# Fitting a nanobody to the charged surface of CutA

Charged side chains are awkward things to cover. They are comfortable in water, and a binder that takes that water away has to offer something in return. This site on CutA, a divalent-cation tolerance protein from Pseudomonadota, mixes acids and bases with aliphatic and aromatic groups across helices, loops and strands. The problem is where to pair a polar group and where to pack against carbon.

Target sequence: MTASIIYVTVGDQKEAHLIASTIVEERLVSSVNIVDSVRSYYWWSSDVQQREEFLLIAKTRTTGVDAAIERIRAIHSYECPCIVSWPIGKGNKDYLEWIGRETEGTEMG

Starting nanobody (VHH): QVQLVESGGGLAQAGGSLRLSCAASGRTENIAIYAWFRQPPGKEREFVAAGSRKATTAYYADSVKGRFTISRDNAKNTVYLQMNSLKPEDTAVYYCAAHVKTSGGPPYGEEYWGQGTQVTVSS

The predicted pose of the binder on its target:
């Protein structure tokens, strides 16, 4: 079993909580950390913009990443949200096994 | 291009109930998040509850958790706030808000607001 991190930025605190609770309750991810303040800089409308955003860091089995991303995208209020993932290389084996157990058998749909 | 109209406010006794409605019109298919806010007399507007158009989870301010329930009827483009066990402290103008997806790049979205409905809770 391989686990991955899913990295999501959100522009509104209430939306961050709604996304986090949804994907944990639906067993798409085992857990989510919310970081309340991220300063984002980006190009948009021919200018460099900046704003304060919220960061979600979710953990799931790698085979479940695509389903989790699609669910997050469906809920997200941005048309093109930042939702990316990368595999976990090494980690506490008990924690990695826990990720797998909490996301087992929830891929219906 | 989304319009929101609240209704259902009024006078209630402490311990009573009210149900607020927020009817959405326009390009409602783009709504991602619904929310209720309130502005108590002489205070700043504060968050009450939020829900997603495409999920059943909800997020509540601590002061209303367990007493208020947000829900929606997507066929009628209407979101509700069921307010039970009302307290005088719940007296406020209640506002419906919507976060709408746009065809812009990240992190852009638009926020629309209703005109508000008054809720008054007497002791």
């Amino acid at each position: 079993m391989t686990a991955s991190i899913i990295y999501v930025t959100v522009g509104d605190q209430k939306e961050a909580h709604l996304i986090a609770s949804t994907i944990v309750e639906e067993r798409l991810v085992s857990s989510v950390n919310i970081v309340d303040s991220v300063r984002s800089y980006y190009w948009w409308s021919s200018d460099v913009q900046q704003r304060e955003e919220f960061l979600l860091i979710a953990k799931t089995r790698t085979t479940g990443v695509d389903a989790a991303i699609e669910r997050i995208r469906a809920i997200h209020s941005y048309e093109c949200p930042c939702i990316v993932s990368w595999p976990i290389g090494k980690g506490n084996k008990d924690y990695l096994e826990w990720i797998g157990r909490e996301t087992e058998g929830t891929e219906m749909g | 291009q989304v319009q929101l109209v609240e209704s259902g406010g009024g006078l209630a006794q402490a311990g009573g109930s009210l149900r607020l409605s927020c009817a959405a019109s326009g390009r409602t298919e783009n709504i991602a998040i619904y929310a209720w806010f309130r502005q108590p007399p002489g205070k700043e507007r504060e968050f009450v509850a939020a829900g997603s158009r495409k999920a059943t989870t909800a997020y509540y301010a601590d002061s209303v958790k367990g007493r208020f329930t947000i829900s929606r009827d997507n066929a009628k483009n209407t979101v509700y706030l069921q307010m039970n066990s009302l307290k005088p402290e719940d007296t406020a103008v209640y506002y419906c808000a919507a976060h709408v997806k746009t065809s812009g790049g990240p992190p852009y979205g638009e926020e629309y607001w209703g005109q508000g409905t008054q809720v008054t809770v007497s002791s």

Every structure and binding outcome here comes from computation, and none has been measured. Each round makes one edit to the template, meaning the best design so far. Residues are numbered sequentially along each chain, without an antibody numbering scheme.

## CDR2 beside the helix

Round 1: what does A58T, a branched side chain in CDR2, do?

Prediction: it ranks far worse. A58 only grazes the target's L18, and with threonine the model finds no pose it can place with confidence. The larger side chain may disturb this stretch of the nanobody, but there are no reliable new contacts to check that against.

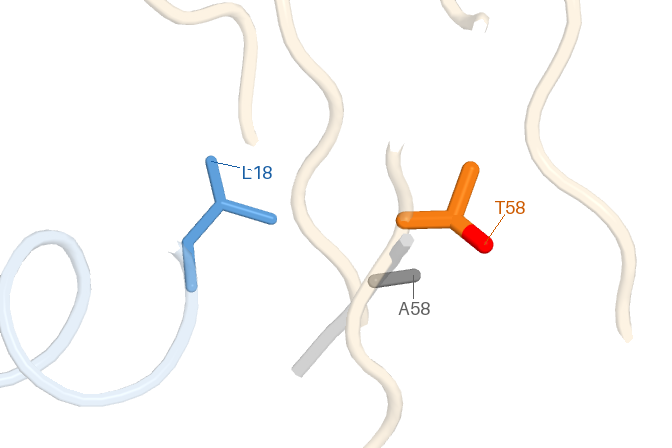
A58T beside target L18, with the old side chain in gray, the new one in orange and target residues in blue. These views use one predicted model apiece and draw its polar contacts as dashes; the discussion ignores those that don't recur across predictions.

## CDR3 along the loops and strands

Round 2: how does G104S, which adds a hydroxyl to CDR3, fare?

Prediction: the ranking is about the same. Glycine brushes target W44, E79 and C80, and serine brushes only the first two. Elsewhere, binder H99 gains packing and a hydrogen bond with target K14, and binder E111 forms a salt bridge with that lysine. These additions bring no net benefit, and the template stays.

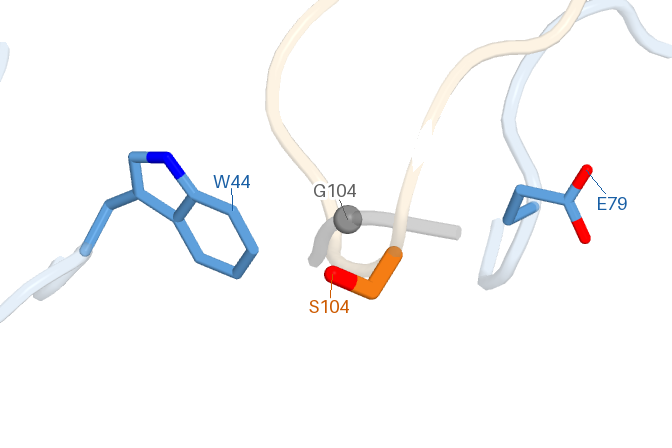
G104S with target W44 and E79.

Round 3: what comes of H99R, also in CDR3?

Prediction: affinity is higher in the model, and this becomes the template. Histidine packs against target D12. Arginine keeps that contact and adds a salt bridge to E15 and a hydrogen bond to S77. The likely benefit is that the target's polar groups now have partners within reach.

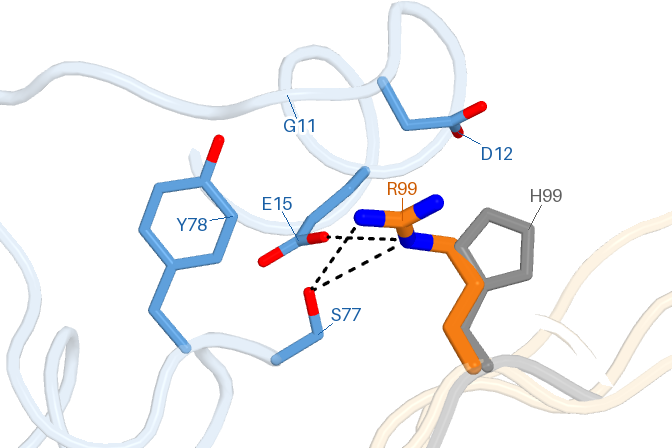
H99R among target D12, E15, S77 and Y78.

Round 4: how does the complex respond when P107G removes a proline ring from CDR3?

Prediction: it ranks about level with the template, which is kept. Proline's packing against target Y78 gives way to a backbone hydrogen bond with R51. Binder G104 and P106 gain backbone hydrogen bonds to target W44 and Y42 respectively, and binder A50 meets K14. The new contacts may simply offset the lost packing and added flexibility.

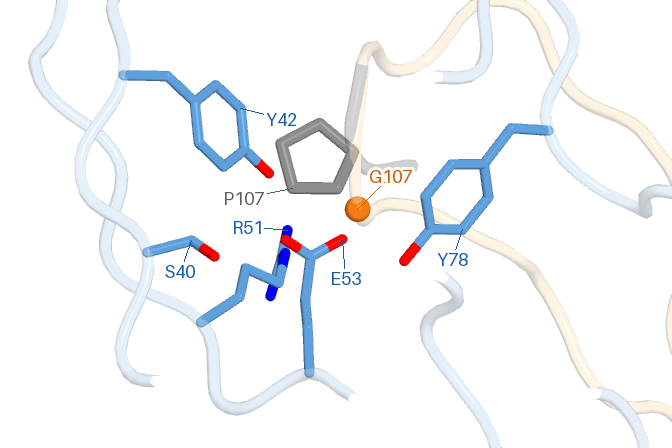
P107G near target Y42, R51 and Y78.

## CDR2 between the helices

Round 5: what happens with S52L, a change from polar to hydrophobic?

Prediction: the edit is expected to stabilize the complex, and it is carried forward with H99R. Serine hardly reaches target L18 and I75, which sit on separate helices, while leucine packs against both. Burying these nonpolar surfaces together is the probable gain.

Other contacts adjust too. Binder I33 loses L18, R99 trades its hydrogen bond with S77 for packing, and K101 gains a hydrogen bond to the backbone of target A74.

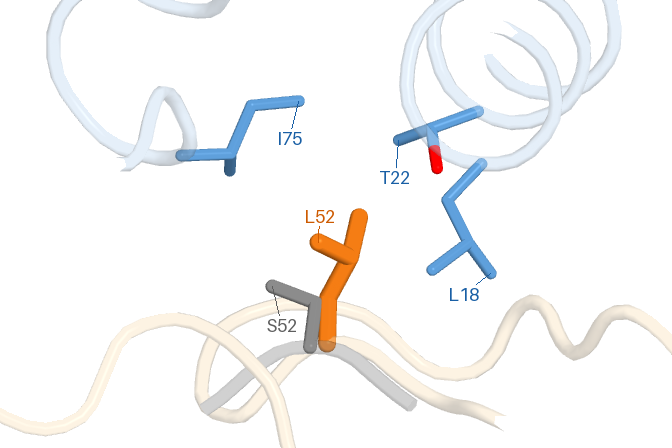
S52L with target L18, T22 and I75.

## CDR3 near the aromatic residues

Round 6: what does P107G do with L52 in place?

Prediction: the ranking hardly moves, so proline stays. In this template it packs against target Y42 and Y78 and makes a backbone hydrogen bond to Y78, whereas glycine only skims both. Binder P106 leaves W44 and takes over the two tyrosines, while T102 pairs its backbone with that of target E79. The loop seems able to redistribute its contacts.

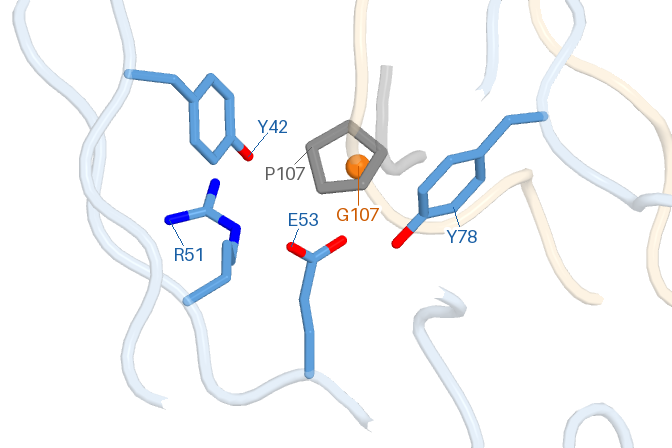
P107G with target Y42, R51, E53 and Y78.

Round 7: where does T102S, the removal of one methyl group in CDR3, leave the design?

Prediction: roughly where it was. Threonine makes only glancing contact with target E79, and serine forms a backbone-to-backbone hydrogen bond with S77. The methyl group appears to matter little, and the edit is not kept.

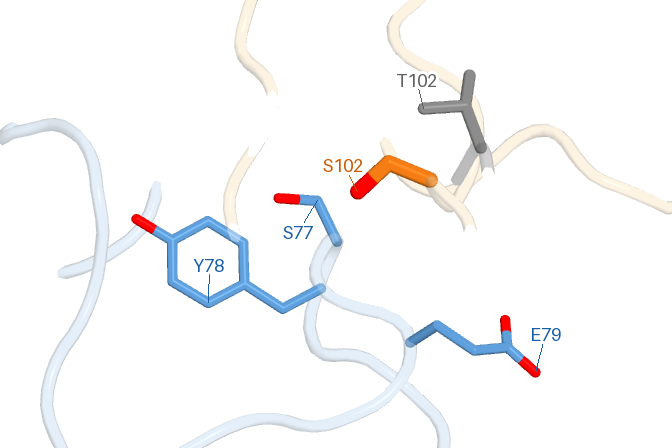
T102S beside target S77, Y78 and E79.

## The helix face around target K14

Round 8: what is the effect of Y59N, an amide in place of a CDR2 ring?

Prediction: the modelled affinity is far lower. Tyrosine lies against target K14, H17 and L18. Asparagine keeps L18 and hydrogen-bonds to the K14 backbone, but gives up the other packing, and binder R99 loses its salt bridge to E15. A hydrogen bond appears to be a poor exchange for a broad ring across the helix.

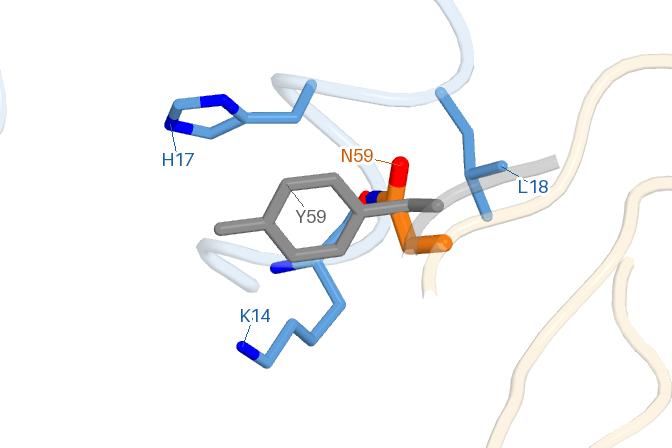
Y59N against target K14, H17 and L18.

## CDR3 over the strands

Round 9: how does Y108F, which takes the hydroxyl off a CDR3 ring, compare?

Prediction: it ranks much like the template. Tyrosine packs against target R51, and phenylalanine adds Y42 and Y78. The wider contact earns nothing overall, so Y108 remains, though its hydroxyl seems dispensable.

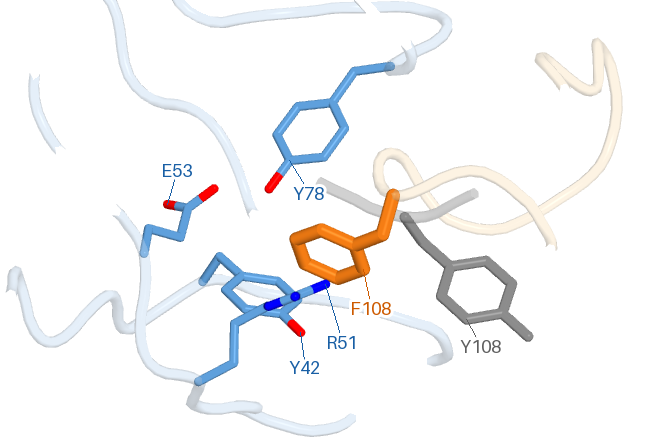
Y108F among target Y42, R51, E53 and Y78.

Round 10: what follows from G105A, an added methyl group in CDR3?

Prediction: there is no appreciable change. Glycine's faint contact with target W44 becomes real packing with alanine. The methyl group fits, but perhaps covers too little of the tryptophan to matter, and the template keeps glycine.

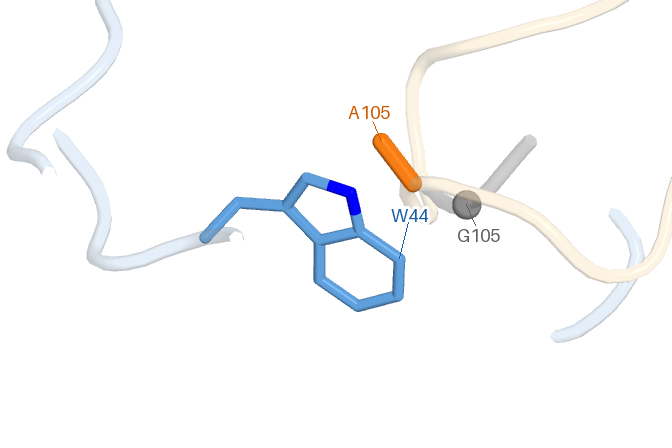
G105A next to target W44.

## The helix and the neighboring D12 loop

Round 11: how does Y59T, a short branched side chain in CDR2, do?

Prediction: it ranks worse. Of tyrosine's three partners on the target, threonine holds L18 and loses K14 and H17. As with asparagine, the smaller side chain probably covers too little of the helix.

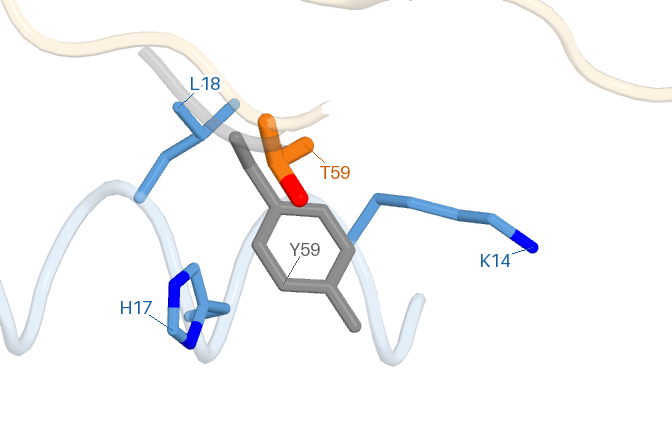
Y59T facing target K14, H17 and L18.

Round 12: what happens when R99N puts a short, neutral amide in CDR3?

Prediction: the computed affinity is higher, and N99 joins L52 in the template. Arginine's salt bridge to target E15 and packing against D12 and S77 give way to hydrogen bonds with D12 and K14. Binder I33 gains packing against K14 and L18, and A35 against K14, while K101 loses its bond to the A74 backbone.

An amide both donates and accepts hydrogen bonds, which suits an acid and a base lying close together. Its small size may also let CDR1 settle onto the helix. Across histidine, arginine and asparagine, well-placed polar partners seem to count for more than charge.

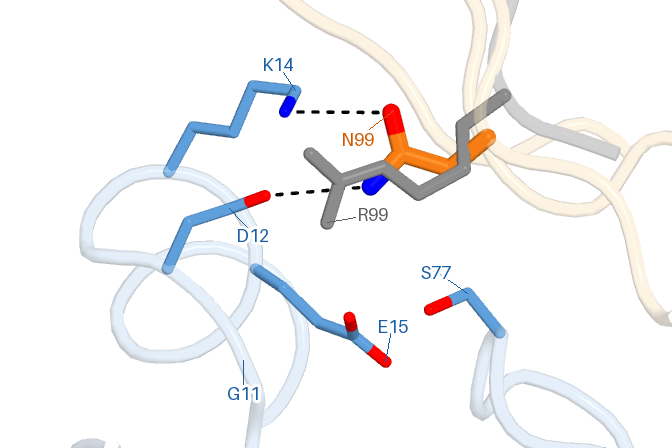
R99N among target D12, K14, E15 and S77.

## CDR3 at target W44

Round 13: what does G105A do alongside N99?

Prediction: the two designs rank about equally, and the template is unchanged. This time alanine, like glycine, only brushes target W44, and binder P107 loses its packing against that ring. Neither background gives the methyl group an advantage.

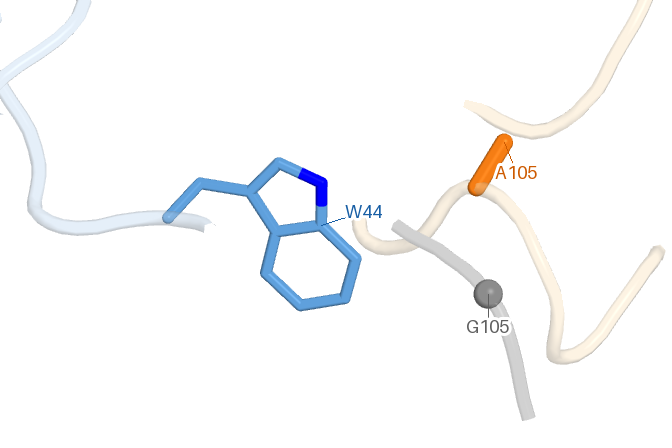
G105A near target W44.

## CDR2 and CDR3 around the helix

Round 14: what is the result of A58G, which strips a methyl group from CDR2?

Prediction: it is expected to destabilize the complex severely. Both residues make only slight contact with target L18. Elsewhere, binder I33 loses L18 and N99 loses its hydrogen bond to D12, although an unfavorable approach of binder E111 to D12 also disappears.

Direct contacts at position 58 do not explain so large a drop. Since both threonine and glycine fare badly, alanine may support the local shape that positions its neighbors, T57 and Y59.

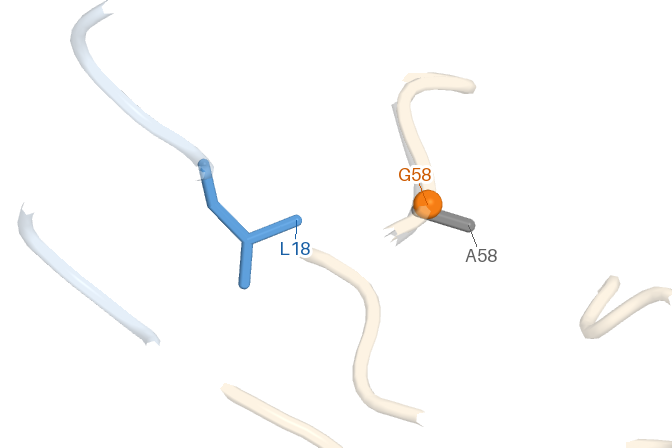
A58G beside target L18.

Round 15: how does Y59Q, a longer amide in CDR2, rank?

Prediction: far below the template. Glutamine reaches target H17 and L18 but misses K14. Binder I33 and A35 also lose K14, and I33 loses L18. Binder P107 gains packing against Y42 and R51 and a backbone hydrogen bond to R51, without making up the loss.

All three replacements for Y59 give up packing against K14, which suggests that this is an important job of the ring. The contacts do not explain why threonine suffers least.

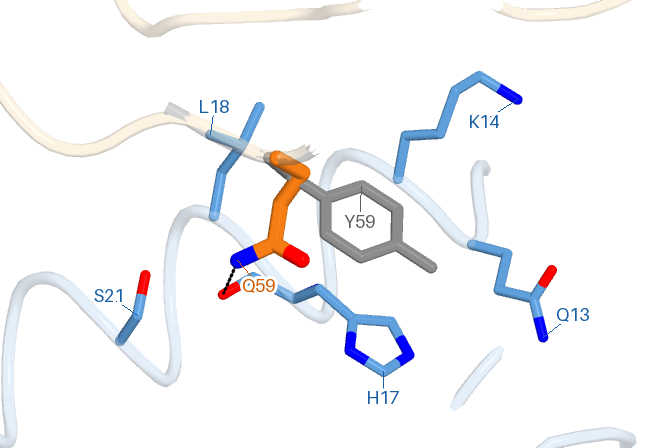
Y59Q along target Q13, K14, H17, L18 and S21.

Round 16: what does K101L, an exchange of charge for a hydrophobic group in CDR3, do?

Prediction: the modelled affinity is much lower. Lysine hydrogen-bonds to the backbone of target R73 and packs against S77. Leucine, whose side chain cannot make that bond, lies against D12 and K14 in a shifted pose. Binder I33 and A35 lose K14, and I33 loses L18. The lysine may be an anchor that helps set the nanobody's orientation.

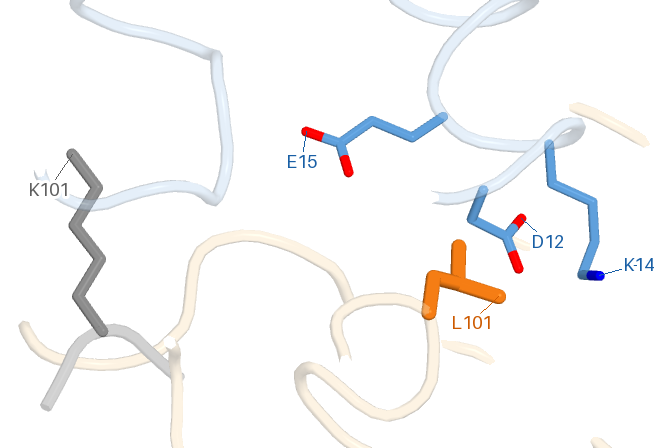
K101L near target D12, K14 and E15, with the old binder laid onto the new pose.

## The whole interface

The best design is the template from round 12, which differs from the start by S52L/H99N. It ranks far better than the starting nanobody, and its predicted interface is moderately confident.

Best sequence: QVQLVESGGGLAQAGGSLRLSCAASGRTENIAIYAWFRQPPGKEREFVAAGLRKATTAYYADSVKGRFTISRDNAKNTVYLQMNSLKPEDTAVYYCAANVKTSGGPPYGEEYWGQGTQVTVSS

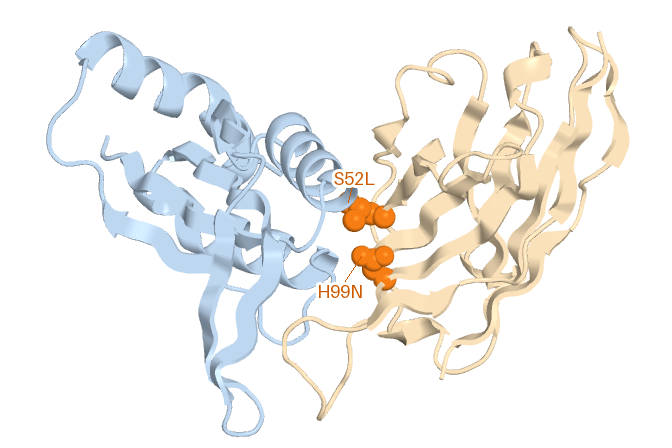
The whole final complex, with the target in pale blue, the binder in pale orange and the side chains that differ from the start as orange spheres.

## What CutA asks of a binder

The predictions favor broad packing on the helix bearing target K14, H17 and L18. A large aromatic side chain, tyrosine among those tried, suits binder position 59, with I33, A35, F47 and A50 also gathered around K14. A hydrophobic leucine at 52 spans target L18 and I75.

Polar contacts frame this packing. The predictions prefer a compact amide at binder 99 to pair with target D12 and K14, and lysine at 101 to reach the R73 backbone. Binder T57 and the K54 backbone also hydrogen-bond to target T22 and R71, though no edit tests them.

The changes to avoid are smaller polar residues at binder 59, leucine at 101, and threonine or glycine in place of A58, despite its slight contact with the target. Binder positions 102, 104, 105, 107 and 108 tolerate the edits tried, but extra contacts there bring no predicted gain in affinity.